# Mutational analysis of a minibinder against a NikR family regulator

The target is a NikR family transcription regulator from Halobacteria.

Target sequence: MPVVSVSMPASLLDRLDEFIDEHDYSGRSEAVREGTRKVLTEFDDQSVPTSPAVCIVAVMFDHDTDAESSLSTLRHEHDELVTSNVHSHAGEACLELFVAEGEVDAIGTFVSRVRTVDGVGSVEYTFVDDNDEIIPR

Starting binder sequence: GGFTEEVTANVNAKKFKDPRKLRRAARLNIRIAVRLVLLRRGVDDDDDVRVTIEPVRDPDNLSLKITVEVN

Computed backbone of the complex, before any changes:
């Protein structure tokens, strides 16, 4: 079994260790393997619609980071997929919301790339029906 | 209490050459922006909500400033 080393913020590591203890995991390796499998299969879930799909990707990041510029670059690189975006400030955090339309695999790739941007705090997403279901008239 | 929040939406105008598709995309983004604010702020059906939409000049996008006022 190959051995891998990872770095993470101290606060994240503390939360991981607390979670391991609370849920009787045998150690960090088991928890990380379970989390990794979840990430790898995320878009294989039966709740994911068939392609093509419309997906809203919500990204929270801290004000005054390079994240906004990096997210703008990603949007441009995925110009065929990302049809629009909404930018909002929520106190000390910024929220960027992307509307992606296309193949589920392409959407998954975009979400994964967004998650790797330095300064990104959280990434949530939801698939939507043909523009009719998410917003009250 | 009440609040006012401004949100910017950018629609890729190059993607939507048909004016009807562009208007549909703009409407979607307005709906998303409003929903985002209301959910994040915990606004419910009892609150008065006013939405104002203003275009913003942008060479590459149909850009909109969306102001959500809740009283």
């Amino acid at each position: 079994m190959p051995v891998v080393s990872v770095s993470m913020p101290a606060s994240l590591l503390d939360r991981l260790d607390e979670f391991i203890d609370e849920h009787d995991y045998s150690g960090r390796s088991e928890a990380v393997r379970e989390g990794t499998r979840k990430v790898l299969t995320e878009f294989d879930d039966q709740s994911v619609p068939t392609s093509p799909a419309v997906c809203i990707v919500a990204v929270m990041f801290d004000h005054d980071t390079d994240a906004e510029s990096s997210l703008s670059t990603l949007r441009h690189e995925h110009d065929e997929l990302v049809t629009s975006n909404v930018h909002s400030h929520a106190g000390e955090a910024c929220l960027e919301l992307f509307v992606a339309e296309g193949e589920v695999d392409a959407i998954g790739t975009f979400v994964s790339r967004v998650r790797t941007v330095d300064g990104v705090g959280s990434v949530e997403y939801t698939f939507v029906d043909d523009n009719d279901e998410i917003i009250p008239r | 209490g009440g609040f006012t929040e401004e949100v910017t939406a950018n629609v890729n105008a190059k993607k939507f050459k048909d004016p009807r598709k562009l208007r549909r995309a703009a409407r979607l983004n307005i709906r998303i922006a409003v929903r985002l604010v209301l959910l994040r702020r915990g606004v419910d059906d009892d609150d008065d909500v006013r939405v104002t939409i203003e275009p913003v000049r942008d060479p590459d996008n149909l850009s909109l400033k969306i102001t959500v006022e809740v009283n």

All structures and binding outcomes here are predicted rather than measured.

## Threonine 8 to glutamate, lysine 15 to alanine, leucine 28 to arginine and lysine 65 to arginine

This variant, set against the starting design, is predicted to be a stronger binder and becomes the baseline. The starting design cannot be placed reliably on the target, whereas this one pairs its first strand with a target strand, Glu8 bonding to target His87 backbone to backbone. In the following loop, Ala15 rests on target Thr83. Arg28, on the binder's helix, forms salt bridges with target Glu101 and Asp132, which leucine could not do, while Arg65 makes no stable contact. Charge pairing plausibly contributes, although no mutation is isolated.

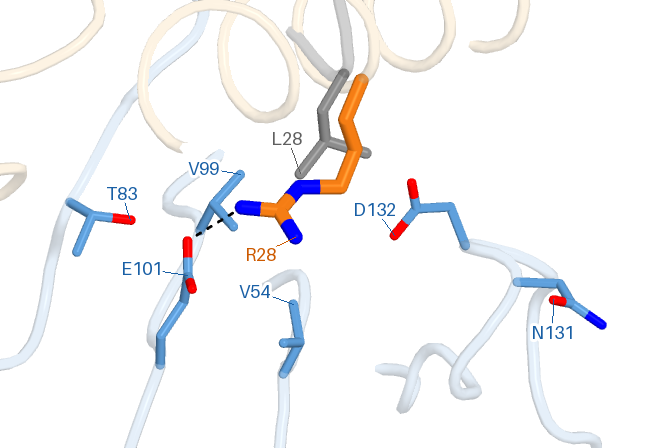
Leucine 28 to arginine, with the old side chain gray, the new one orange and target residues, including Glu101 and Asp132, blue. Dashes in these pictures mark polar contacts in a single prediction; the description keeps to bonds found in a majority of the models.

## Glutamate 5 to glutamine and arginine 31 to lysine

If these mutations are applied, binding is expected to go down, so the baseline stands. Gln5 keeps the hydrogen bond to target Ser88 but no longer lies against Ala90. On the helix, Lys31 loses the salt bridge to target Asp132. Since the positive charge remains, arginine's reach and broad guanidinium group may be what that bridge needs.

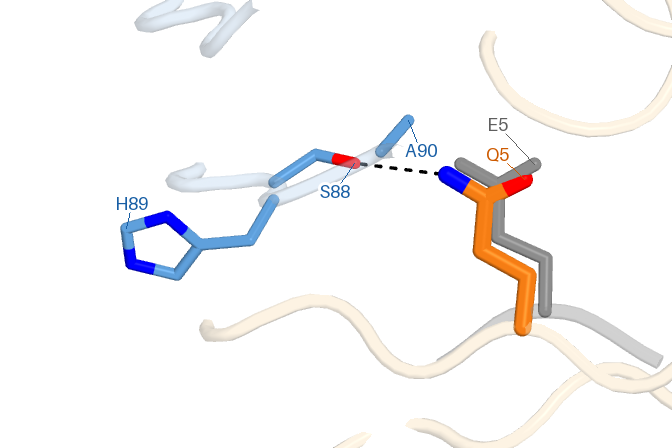
Glutamate 5 to glutamine, beside target Ser88, His89 and Ala90.

## Valine 11 to leucine, asparagine 12 to serine, arginine 35 to lysine and arginine 40 to serine

With these mutations, the target is predicted to find the binder a looser partner, and none is kept. Leu11 still meets target Ser84, but the shorter Ser12 loses asparagine's hydrogen bond to the backbone of target Asp79. Binder position 35 remains unengaged, and position 40 gives up only glancing contacts. Elsewhere, Glu5 releases target Ser88, and Asn29 replaces Val7 and Ala33 against target Val86, suggesting a shifted fit.

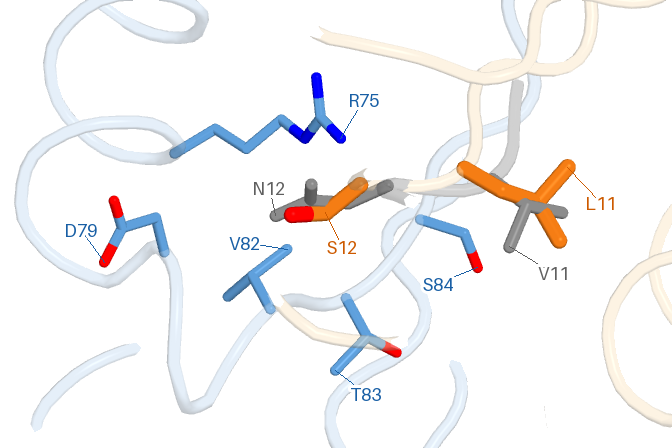
Asparagine 12 to serine and valine 11 to leucine, near target Asp79, Thr83 and Ser84.

## Glutamate 6 to serine, glutamate 8 to aspartate, asparagine 10 to alanine and arginine 35 to glutamate

This combination appears detrimental to predicted binding and is dropped. The binder no longer has a well-defined placement. In the baseline, Glu8 and Asn10 pair with target His87 and Asn85 through the backbone, while Glu6 and Arg35 hold no lasting contact. The replacements could in principle make the same backbone bonds, so the contacts do not identify a cause.

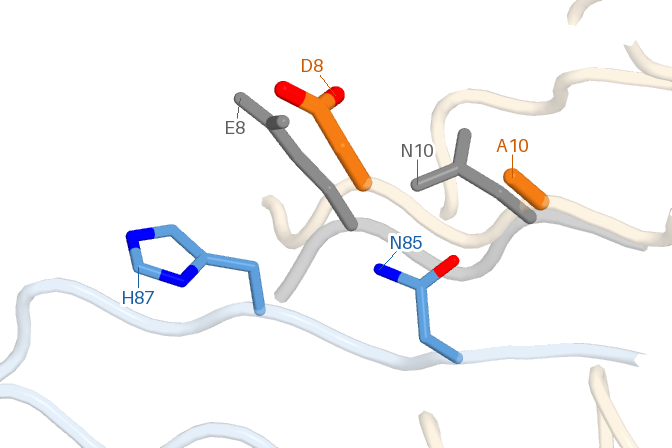
Asparagine 10 to alanine and glutamate 8 to aspartate, with target Asn85 and His87.

## Glutamate 5 to arginine, glutamate 8 to glutamine, asparagine 12 to serine and arginine 41 to lysine

Here the mutations sharply lower modelled binding, and the baseline is retained. No dependable complex emerges. Binder Arg41 only grazes the target in the baseline, but Glu5, Glu8 and Asn12 bond to target Ser88, His87 and Asp79, respectively. Reversing a charge at one end of the paired strand while shortening a side chain at the other may unsettle it.

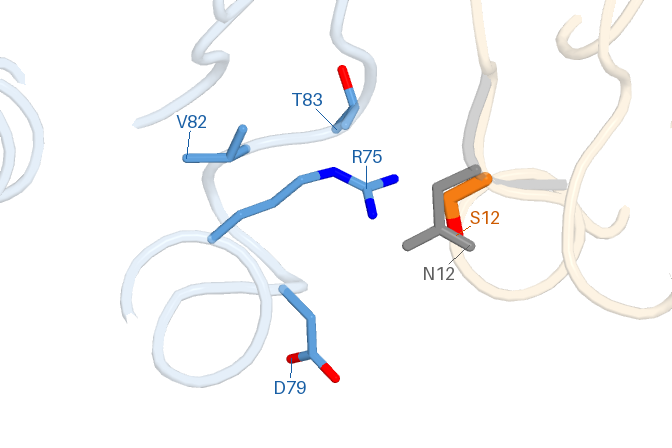
Asparagine 12 to serine, with target Arg75, Asp79, Val82 and Thr83.

## Phenylalanine 3 to isoleucine, alanine 13 to valine and phenylalanine 16 to tyrosine

This design counts as a predicted winner and becomes the baseline. In the binder's loop, Tyr16 keeps an aromatic ring against target Thr83 and adds hydrogen bonds to Thr83 and Glu101. Ile3 and Val13 stay out of contact, making the new hydroxyl a likely but unproven contributor. The binder's packing also changes: Asn29 bonds to target Ser84, Asn29 and Ile32 replace Val7 and Ala33 on target Val86, and Ile32 leaves target Ile56.

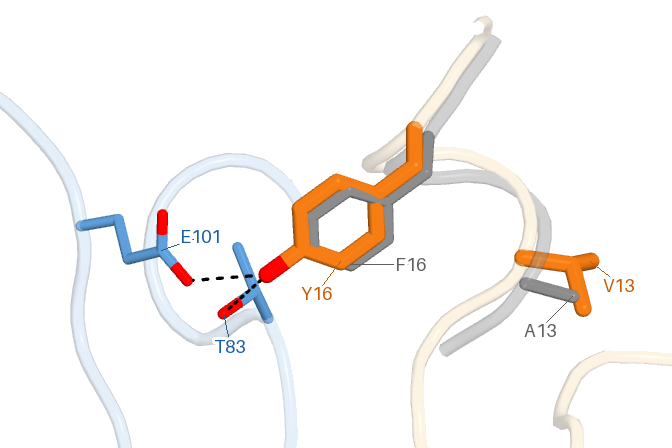
Phenylalanine 16 to tyrosine and alanine 13 to valine, with target Thr83 and Glu101.

## Asparagine 29 to lysine

The lysine variant, set against the baseline, is predicted to be a far weaker binder and is rejected. Helix residue Asn29 bonds to target Ser84 and lies against Val86, whereas with lysine the binder's position becomes uncertain. A long, charged side chain probably fits poorly in this close, partly nonpolar site.

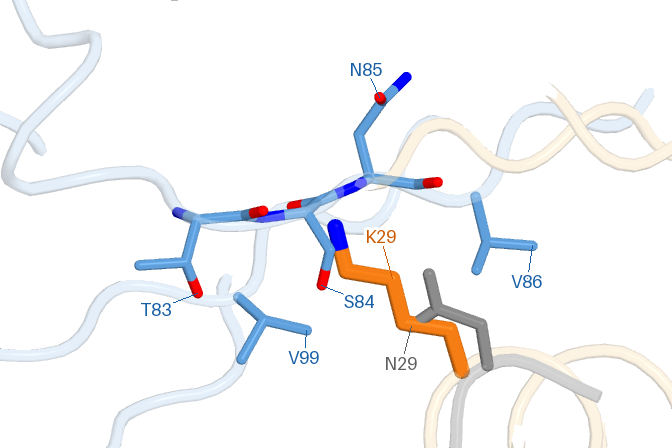
Asparagine 29 to lysine, superimposed on the earlier design's pose, near target Ser84, Val86 and Val99.

## Glutamate 5 to tyrosine and isoleucine 32 to methionine

If this pair is applied, computed binding falls steeply, so neither mutation is kept. Baseline Glu5 bonds to target Ser88 and Ile32 covers target Val86, but the variant cannot be docked with confidence. Either a bulky ring at a polar strand position or a flexible chain in place of a branched helix residue could be responsible.

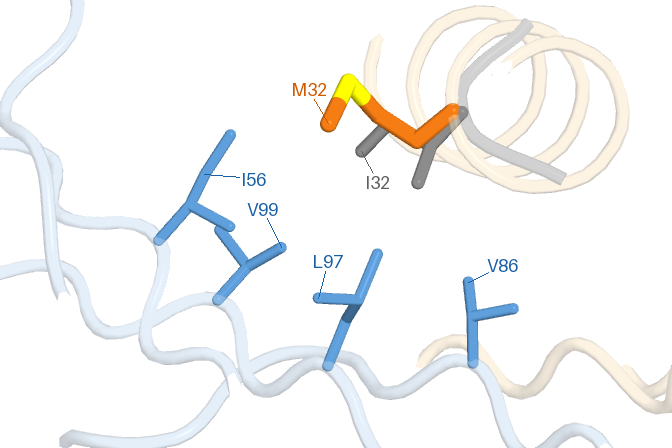
Isoleucine 32 to methionine, among target Ile56, Val86, Leu97 and Val99.

## Valine 7 to phenylalanine

With this mutation, the target is expected to find the binder a tighter partner, and the design becomes the baseline. On the paired strand, Val7 reaches only target Ser88, while Phe7 spans both Ser88 and Val86. Binder Leu36 also gains contact with target Leu97, although Arg40 leaves target Ala90. The larger ring probably buries more of the sheet's nonpolar face.

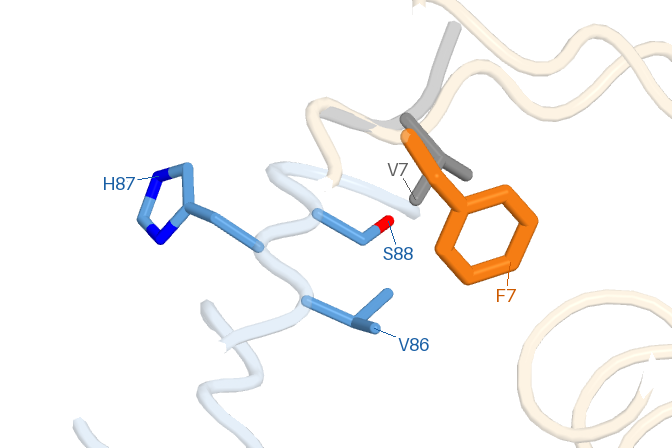
Valine 7 to phenylalanine, beside target Val86, His87 and Ser88.

## Arginine 24 to asparagine, arginine 31 to lysine and leucine 36 to methionine

These helix mutations appear detrimental to modelled binding and are discarded. Met36 preserves the packing against target Leu95 and Leu97. However, Asn24 loses the hydrogen bond to the backbone of target Asp130, and Lys31 merely brushes target Asp132 and Ile134, without the salt bridge. Lysine at position 31 again accompanies a decline, which suggests that this acidic target loop prefers arginine.

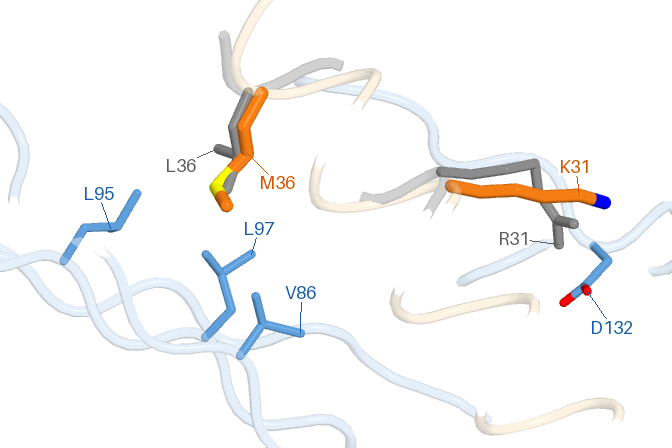
Leucine 36 to methionine and arginine 31 to lysine, with target Leu95, Leu97 and Asp132.

## Valine 49 to isoleucine

Here the mutation keeps predicted binding about steady, and the baseline is unchanged. Neither side chain engages the target from this binder loop, so the extra carbon presumably has little to act on.

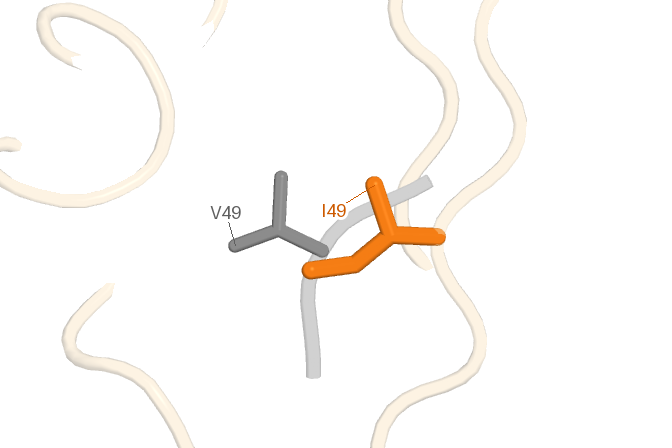
Valine 49 to isoleucine, with no target residue close enough to draw.

## Valine 37 to phenylalanine and leucine 64 to glutamine

This pair rates as a winner for predicted binding and is carried forward. Neither position, on the helix and third strand respectively, holds a target contact before or after. Elsewhere in the binder, Glu5 regains its hydrogen bond to target Ser88, Ile32 meets target Leu97, and Arg40 bonds to the backbone of target Ala90. The effect may be indirect, as the mutated residues' own contacts do not explain it.

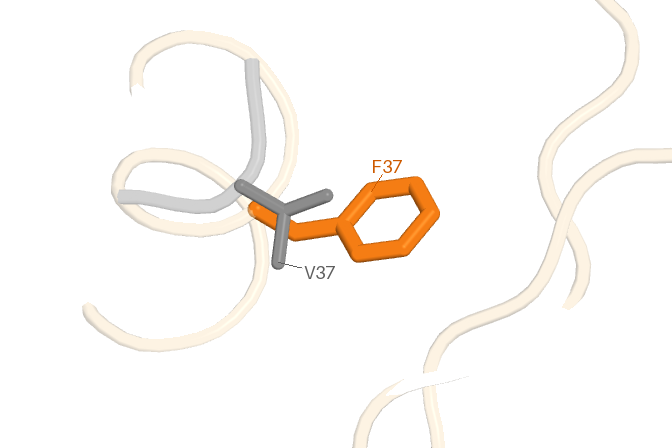
Valine 37 to phenylalanine, with no target residue within drawing range.

## Glutamate 6 to isoleucine and glutamate 8 to aspartate

This variant is predicted to be roughly equivalent to the baseline and is not adopted. Binder position 6 still skims target His87 and Ser88, and Asp8 keeps the backbone bond to target His87, although Ile32 slips off target Leu97. Strand pairing uses main-chain atoms, which may explain the tolerance.

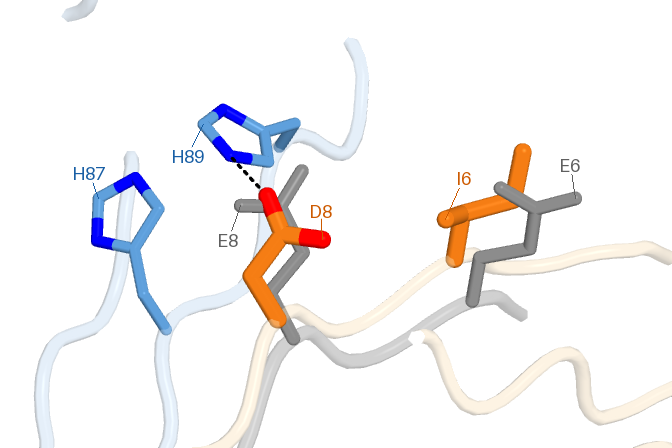
Glutamate 8 to aspartate and glutamate 6 to isoleucine, near target His87 and His89.

## Leucine 36 to valine, aspartate 44 to proline, proline 55 to alanine and arginine 57 to leucine

If these mutations are applied, binding is predicted to go up, and all enter the baseline. Only position 36 touches the target, where valine retains leucine's contacts with target Leu95 and Leu97. Binder Ala9 now meets target Val86 and Ile32 returns to target Ile56, while Arg40 leaves target Leu95. A smaller residue may let the helix settle closer, but the loop and second-strand mutations could equally act through the fold.

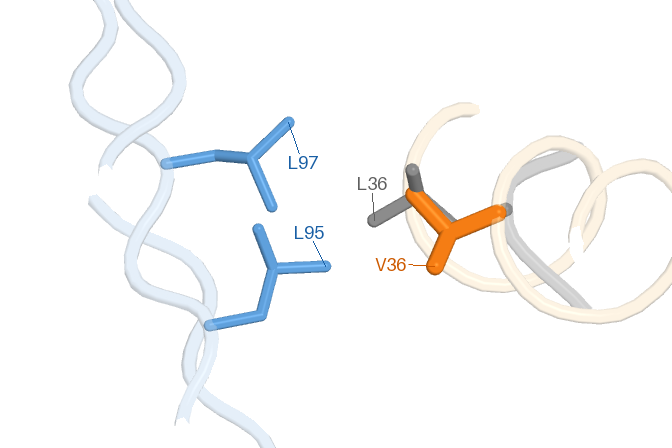
Leucine 36 to valine, beside target Leu95 and Leu97.

## Aspartate 47 to valine and aspartate 48 to glutamate

With these mutations, the target is expected to find the binder an essentially unchanged partner, so the baseline stays. Both binder loop positions remain outside the interface, and renewed contact between Arg40 and target Leu95 brings no evident advantage.

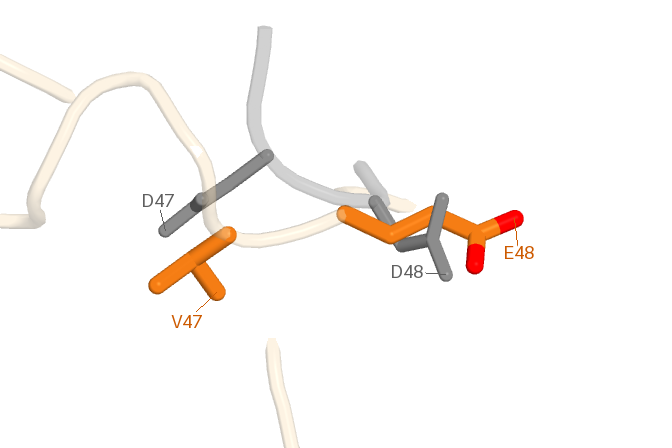
Aspartate 47 to valine and aspartate 48 to glutamate, with no target residue near enough to show.

## Glutamate 8 to threonine, valine 13 to leucine, asparagine 29 to proline and valine 36 to isoleucine

This design counts as a loser for predicted binding and is set aside. Thr8 and Ile36 preserve their predecessors' contacts, and Leu13 remains unengaged. Pro29 still touches target Val86, but loses the hydrogen bond to Ser84 and may distort the binder's helix. Binder Val11 and Ile32 leave target Ser84 and Ile56, respectively. New contacts from Asn10 to target Asn85 and from Arg28 to target Val99 apparently do not compensate.

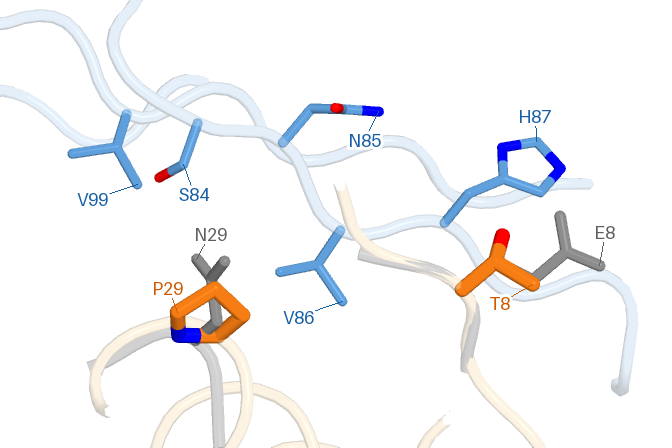
Glutamate 8 to threonine and asparagine 29 to proline, with target Ser84, Val86 and His87.

## The final design and the target's preferences

The best design is the baseline established by leucine 36 to valine and its accompanying mutations. It is predicted to bind far better than the start, with a confidently modelled interface.

Final binder sequence: GGITEEFEANVNVKAYKDPRKLRRAARRNIRIAVRVFLLRRGVPDDDDVRVTIEAVLDPDNLSQRITVEVN

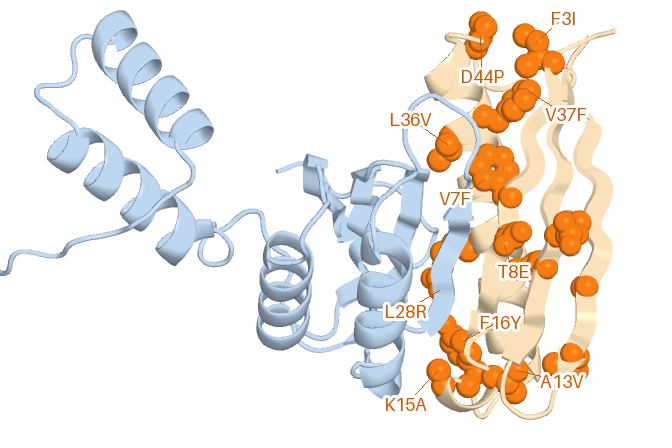
The final complex, with the target pale blue, the binder pale orange and side chains that differ from the start as orange spheres.

The predictions favor a binder strand paired with the target's sheet, with positions 8, 10 and 12 bonding through the backbone to target His87, Asn85 and Thr83. Polar side chains flank this pairing: Glu5 bonds to target Ser88, Asn12 to target Asp79, and Tyr16 to target Thr83 and Glu101.

Over the sheet's face they favor nonpolar packing, with an aromatic ring at binder position 7 on target Val86, isoleucine at 32 on target Ile56 and Val86, and an aliphatic residue such as valine at 36 on target Leu95 and Leu97. Beside these, binder position 29 suits a compact, neutral amide that bonds to target Ser84. The target's acidic region around Glu101, Asp130 and Asp132 is best met by arginines at binder positions 24, 28 and 31.

The predictions argue most clearly for phenylalanine at position 7 and against lysine at 29, since each is tested alone. On the weaker evidence of combined mutations, they also disfavor proline at 29, lysine at 31, serine at 12 and replacement of Glu5.